User: A histidine on one of its strands marks the site on this target, a HIT domain-containing protein from Actinomycetes. I have a 64-residue minibinder for it.

Target: MTSTTGDCPICAKHRGEGSLIGGPLIWQDDNVVVYHKPPGPTGRVFLGHLFVETRRHAPHLDQLTDAEATTVGWAAARAARALTLVLGPEAVFSAIVGRGVPHFHQHVFARHPGTPRELNWMASNEWTDAPHGDAAELAELADRLRPHFTASGDAGQCERAGAGADVVPIGGGDAGAAGEA

Starting binder: DENFELRYKDGKLYIESKTGDADWEDTSDLVAYVHYYREKGYEVEEPVFDLDKGRAKLVLRKKQ

In silico complex, binder last:
């Protein structure tokens, strides 16, 4: 159980320490980092579960600065687009929970094709046949996700309102997924 | 494993959350054990996800 910045596993990950460091970095700027969920002790991980995290130890959504909130929103949308284009899921869902680790992190995760209908949308990760990978498969996935965060020559700089993040249509969109539950 | 206890008993492998604080994030970590042990000849007998009670549990059985 985490309590402060010194005990925070997300802060530790940002320092290159602790059990979470196996999750590949997907994108970052001064305020926000995007990681894939790391493999656990098995060396396996659900493929397509991203975290959008603040660098600063801000416990909850209401404590983000406006700049942080803006970048979080952008990064979450880019994460959802990346997962959609790379994995072809039935849907991409997102949640801010944070009950166990009081350092802001937003989940962005895929509901893979074939996920049983009886699993509620948040329960997509209960599917025992959901795609999982080892560290090498995860590294390959990360390589496929990263280009979807790159703005034209912009290495994480956020310099203009309405910046032209490409809104070109994303294949495999399932507009009704949120209504299935 | 920091979050799960593993016990072998009567030909079954039990994997259960340690703290009674299992949450939604722990679910996929538990499912990762399914993928790992299937390659070792196990099959899922009983996954239990009762997150209202902070509980996540998996029972695996060696095939045959």
């Amino acid at each position: 159980m985490t309590s402060t910045t010194g005990d925070c596993p997300i802060c530790a990950k940002h320092r290159g320490e602790g059990s979470l460091i196996g999750g590949p970095l997907i994108w970052q700027d001064d305020n926000v980092v995007v990681y894939h969920k790391p493999p656990g002790p098995t060396g396996r991980v659900f493929l397509g579960h991203l975290f959008v995290e603040t660098r600063r130890h801000a416990p909850h959504l209401d404590q983000l600065t406006d700049a942080e909130a803006t970048t979080v929103g952008w990064a979450a949308a880019r994460a959802a687009r990346a997962l959609t284009l790379v994995l072809g899921p039935e849907a991409v869902f997102s949640a801010i929970v944070g009950r166990g680790v009081p350092h802001f992190h937003q989940h962005v995760f895929a509901r893979h094709p074939g996920t049983p209908r009886e699993l509620n949308w948040m329960a997509s990760n209960e599917w025992t046949d959901a795609p999982h990978g080892d560290a090498a498969e995860l590294a390959e996935l990360a390589d496929r996700l990263r280009p979807h965060f790159t703005a034209s020559g912009d290495a994480g700089q956020c310099e203009r309102a309405g910046a032209g993040a490409d809104v070109v249509p994303i294949g495999g969109g399932d507009a009704g997924a949120a209504g299935e539950a | 494993d920091e979050n799960f206890e593993l016990r072998y008993k009567d030909g079954k492998l039990y994997i259960e959350s340690k703290t009674g604080d299992a949450d939604w994030e722990d679910t996929s970590d538990l499912v990762a054990y399914v993928h790992y042990y299937r390659e070792k000849g196990y099959e899922v007998e009983e996954p239990v996800f009762d997150l209202d009670k902070g509980r996540a549990k998996l029972v695996l059985r060696k095939k045959q």

Model: That histidine is H107. All structures and outcomes here are computed, so real binding may differ. Each mutant is compared with the reference, the best design so far.

User: W24, on the binder's helix, packs against target H49, H107, F109, M122 and N125. Does W24I weaken the interaction?

Model: No, the predicted interaction tightens, making this the reference. I24 keeps H107, F109 and a backbone hydrogen bond to N125, while binder D23 gains target V97. A compact hydrophobic side chain may sit more comfortably here.

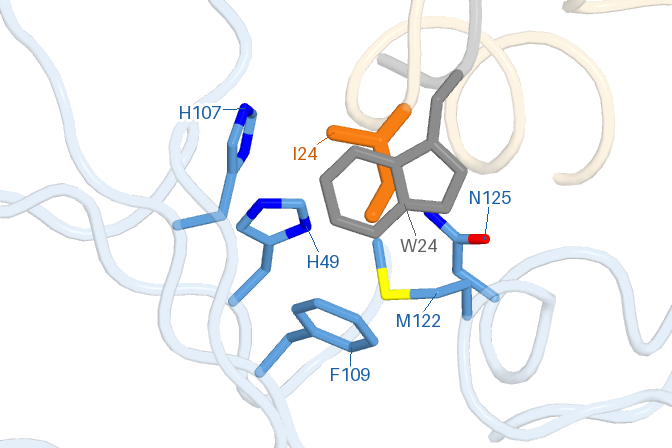
W24I beside target H107 and F109, with the old side chain gray, the new orange and target residues blue. In every panel, a dashed line is a polar contact in that particular model; only those that persist from model to model count as bonds in the text.

User: Helix residue T27 rests against target N125 and E126; loop residue E46 has no lasting contact. Does T27N+E46D weaken or strengthen binding?

Model: It greatly weakens predicted binding. The model cannot place the binder reliably, and either change could be responsible.

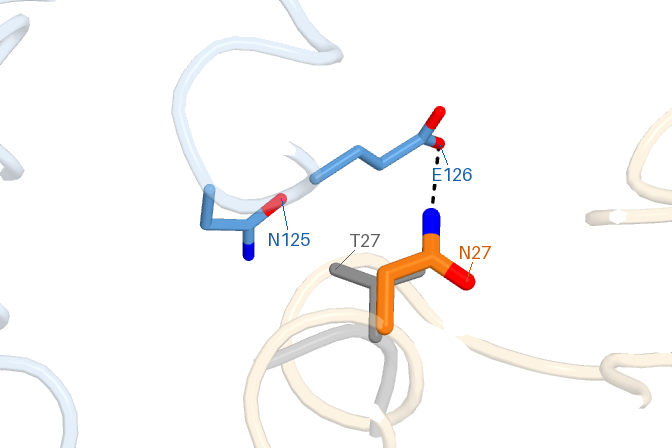
T27N near target N125 and E126.

User: Helix residues Y33 and Y36 both lean on target T42. What does Y33L+Y36E do to affinity?

Model: It sharply reduces expected affinity, leaving no dependable pose. Losing both rings may uncover that loop.

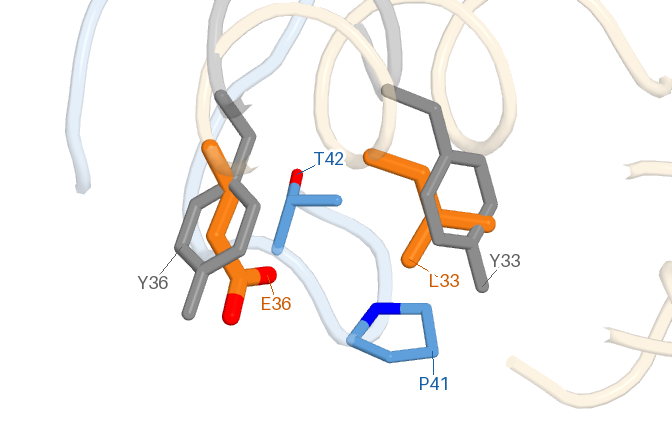
Y33L+Y36E overlaid on the reference pose, near target P41 and T42.

User: H35, on the helix, hydrogen-bonds to target H132 and the backbone of T128 and A130. Does H35Q weaken the interaction?

Model: No, the modelled interaction strengthens, and the change is kept. Q35 makes the same bonds, and binder V31 gains target W127. The contacts explain little, though flexible glutamine may bond with better geometry.

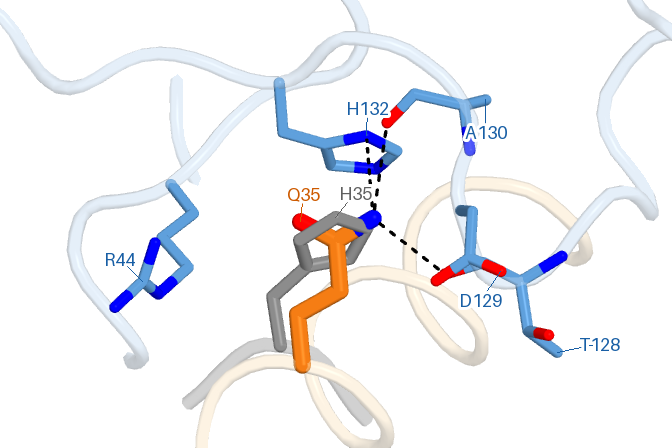
H35Q with target T128, A130 and H132.

User: The binder's terminal D1 touches target P41, and Y36 touches T42. Is binding weaker or stronger with D1I+Y36Q?

Model: Much weaker in the prediction, with no trustworthy placement. Again the ring at 36 is gone, but D1I could also contribute.

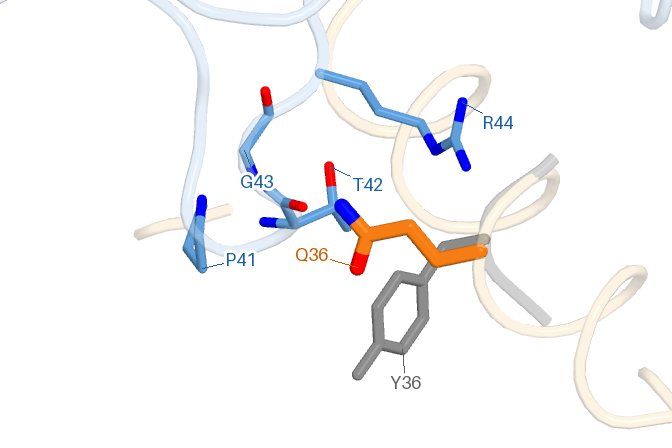
Y36Q overlaid on the reference pose, near target P41 and T42.

User: Helix residue R38 hydrogen-bonds to target T128 and forms a salt bridge with D129. How does R38Q affect affinity?

Model: Predicted affinity drops steeply, and the pose becomes uncertain. Neutral glutamine cannot form that salt bridge, which probably anchors this end of the helix.

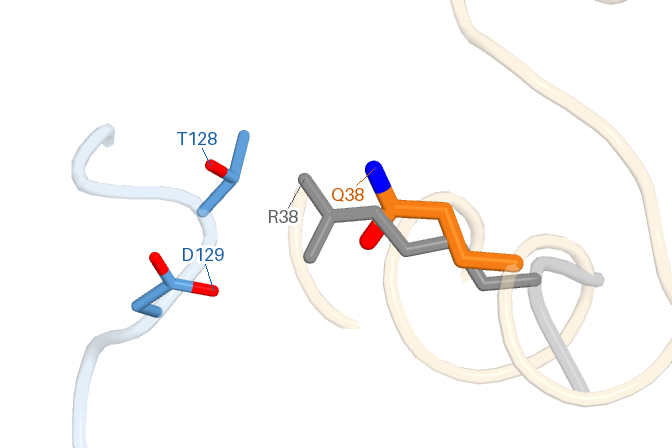
R38Q beside target T128 and D129.

User: E25, early in the helix, lies against target K37 and hydrogen-bonds to it through the backbone. Does E25V weaken the interaction?

Model: Yes, greatly, according to the model. V25 packs on K37 and F51, and binder I24 gains target H49, but the hydrogen bond disappears. An acid probably suits the neighboring lysine better.

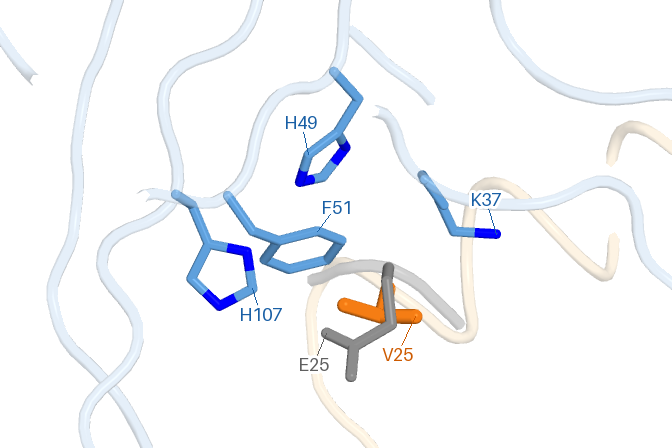
E25V among target K37, F51 and H107.

User: I24 now touches target H107, F109 and M122. Does I24V weaken or strengthen binding?

Model: It weakens computed binding considerably. V24 keeps H107 and the backbone bond to N125 but loses F109 and M122. Valine seems too short, whereas tryptophan may be too bulky.

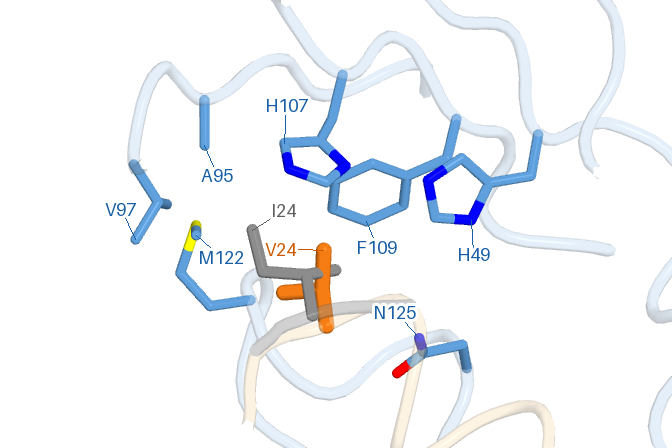
I24V facing target H107, F109 and M122.

User: Loop residue E2 hydrogen-bonds to target S19; T27 bonds to N125 and touches E126. What does E2D+T27R do to affinity?

Model: It raises predicted affinity, and both changes stay. R27 adds a salt bridge with E126 and a hydrogen bond to M122's backbone. D2 replaces D1 against target P41, and binder D21 trades target G100 for a salt bridge with R99. No single change can be credited.

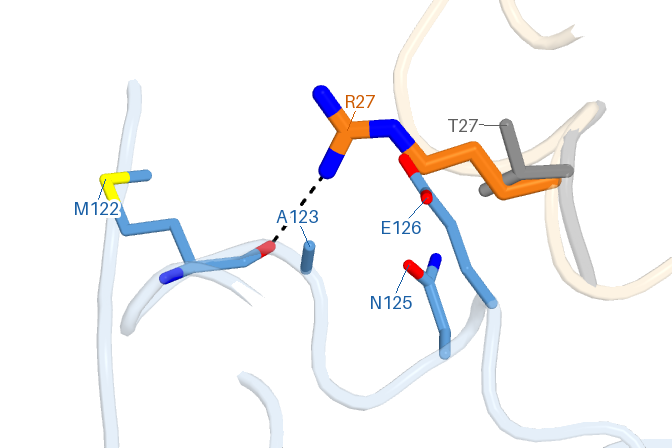
T27R with target M122, N125 and E126.

User: In a binder loop, G20 has no regular contact and D21 pairs with target R99. Does G20D+D21N weaken the interaction?

Model: No, the expected interaction tightens, giving a new reference. D20 grazes R99, and N21 packs against R99 and G100. Binder P47 gains target T128 as R38 loses its bond there. Moving the acid may suit R99, though these contacts hardly explain the gain.

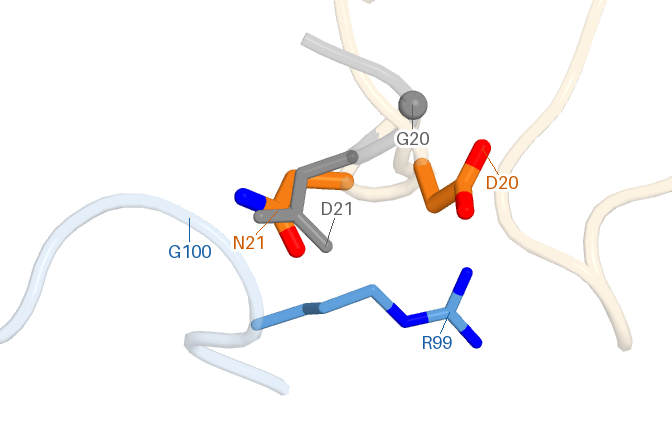
G20D+D21N near target R99 and G100.

User: Back to Y33 and Y36, against target T42. Does Y33Q+Y36F weaken or strengthen binding?

Model: Modelled binding weakens greatly. F36 holds T42, but Q33 only brushes it. Elsewhere contacts shift, with binder I24 trading target F109 for M122. The missing ring at 33 is a plausible cause, though Y36's hydroxyl could matter too.

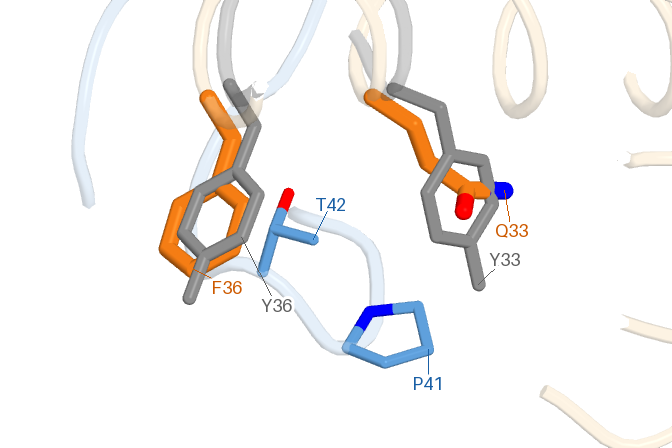
Y33Q+Y36F beside target P41 and T42.

User: Helix residue A32 lightly touches target T42, R44 and H132; loop residue L51 makes a backbone hydrogen bond with R99. What does A32Y+L51E do to affinity?

Model: It cuts predicted affinity severely, and no convincing complex emerges. Tyrosine may not fit alanine's space, but L51E could share the blame.

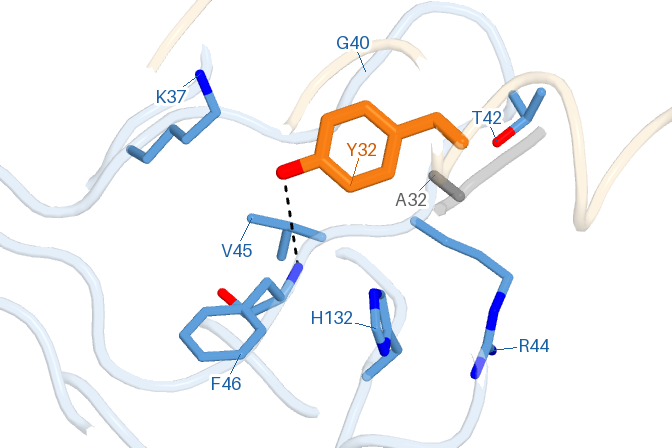
A32Y among target T42, R44 and H132.

User: Q35 bonds to the backbone of target T128 and A130 and touches H132. Does Q35V weaken the interaction?

Model: Yes, the computed interaction is far weaker. V35 keeps only H132, and binder I24 and R27 also lose contacts, despite gains at target R44. Unlike histidine or glutamine, valine's side chain cannot hydrogen-bond, which likely explains the loss.

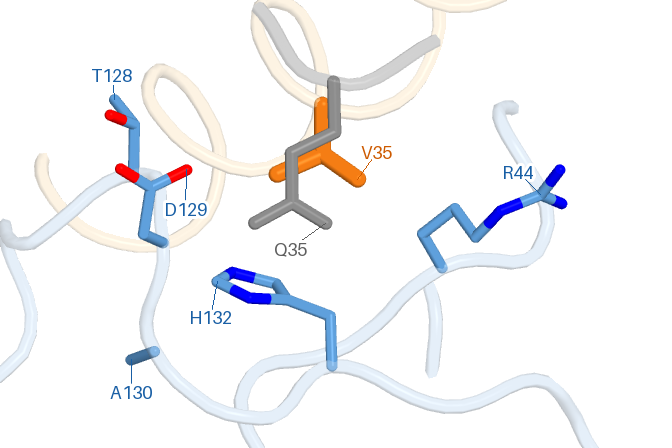
Q35V with target T128, A130 and H132.

User: D20 skims target R99, and F49, on a binder strand, packs against E126. Is binding weaker or stronger with D20A+F49Y?

Model: Far weaker, the model predicts. Neither new residue holds a contact, and binder R27 loses its bonds to target M122 and N125. The lost charge or the added hydroxyl could be responsible.

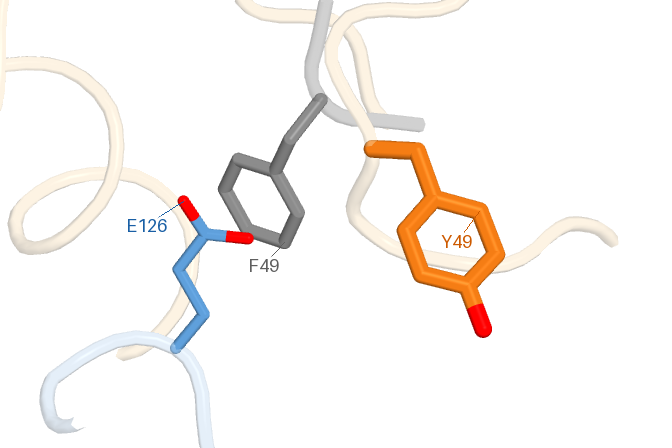
F49Y near target E126.

User: Loop residue K53 just reaches target R99. With F49 again starting against E126, what does F49Y+K53R do to affinity?

Model: It greatly reduces expected affinity. R53 remains marginal, Y49 again leaves E126, and binder P47 loses target T128. The shared F49Y is the likelier culprit, though it is never tested alone.

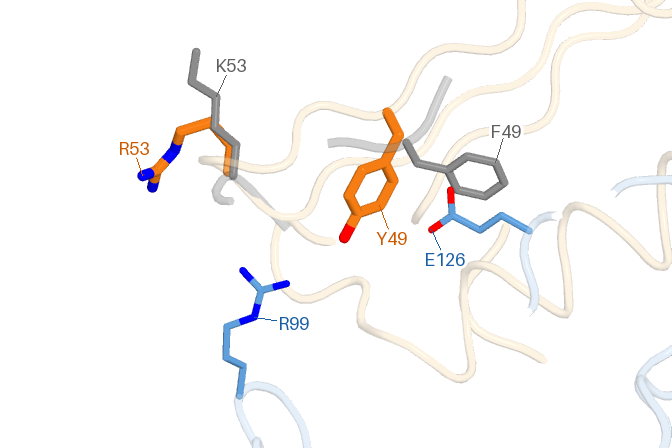
F49Y+K53R with target R99 and E126.

User: Helix residue V31 nestles among target E126, W127, T128 and H132, while Y33 meets T42. Does V31G+Y33L weaken the interaction?

Model: Yes, drastically in the prediction, which finds no reliable pose. Glycine removes packing and may loosen the helix, but Y33L also appears in an earlier poor mutant.

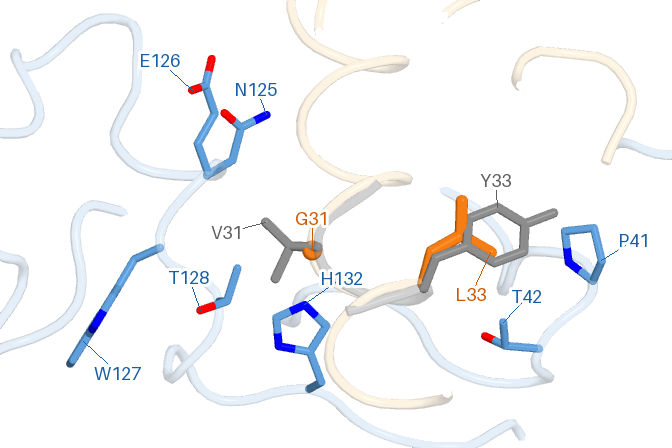
V31G+Y33L with target T42, E126, W127, T128 and H132.

User: N21 lies against target R99 and G100. Does N21D weaken or strengthen binding?

Model: Neither; predicted binding is about steady, so the reference stands. D21 touches only G100. This suggests the earlier paired gain owes more to G20D.

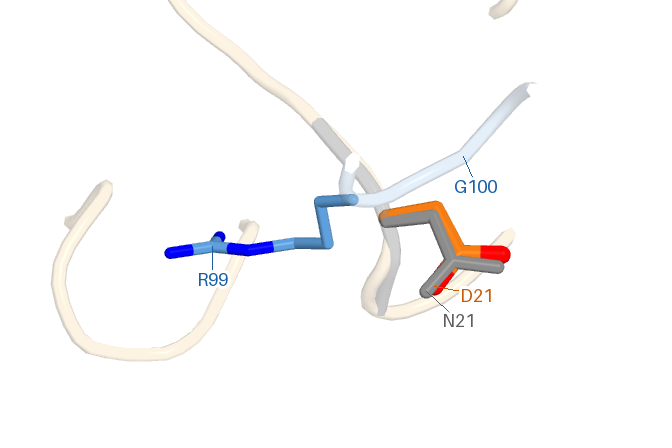
N21D beside target R99 and G100.

User: R27 hydrogen-bonds to target M122 and N125 and forms a salt bridge with E126. What does R27V do to affinity?

Model: It leaves modelled affinity about the same, and R27 stays. V27 still packs against N125 and E126, and binder A32 gains target R44. Packing may matter more here than arginine's polar bonds.

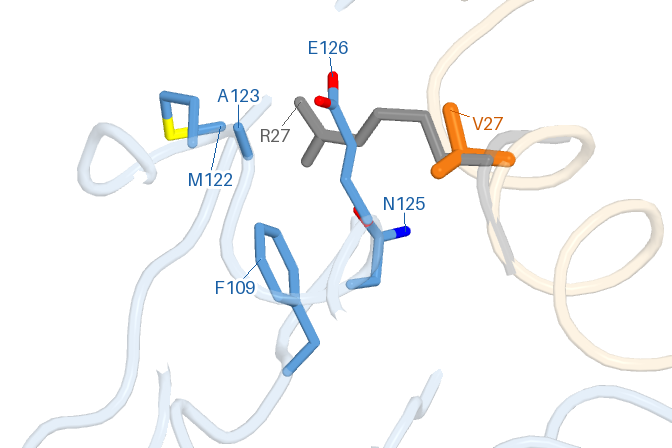
R27V with target M122, N125 and E126.

User: Which design comes out best?

Model: The one carrying E2D+G20D+D21N+W24I+T27R+H35Q, predicted to bind far better than the start, with a confidently modelled interface.

Final binder: DDNFELRYKDGKLYIESKTDNADIEDRSDLVAYVQYYREKGYEVEEPVFDLDKGRAKLVLRKKQ

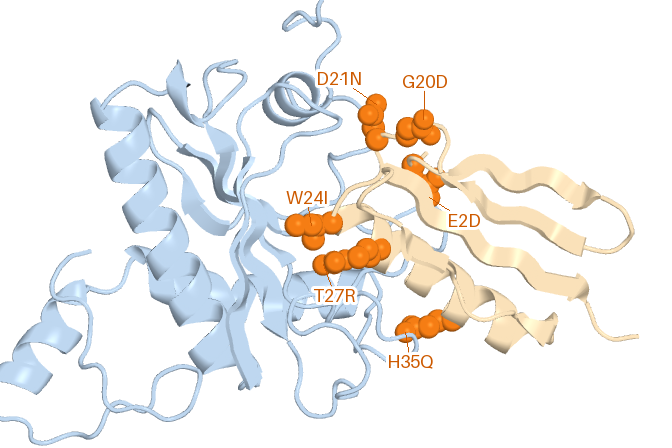
The final complex, with the target pale blue, the binder pale orange and changed side chains as orange spheres.

User: What does this target want from a binder?

Model: The predictions favor a helix with isoleucine at 24 against target H107 and F109, glutamate at 25 by K37, glutamine at 35 bonding to the T128 and A130 backbone, and arginine at 38 pairing with D129. Single changes support each of these.

Paired changes suggest, less firmly, keeping the binder's V31 against the target's E126 to H132 loop, a small residue at 32, tyrosines at 33 and 36 on T42, phenylalanine at 49 by E126, and an acid at 20 near R99. Position 21 accepts asparagine or aspartate, and 27 arginine or valine.

The predictions disfavor shortening or greatly enlarging residue 24, putting valine at 25 or 35, and replacing the charge at 38 with glutamine.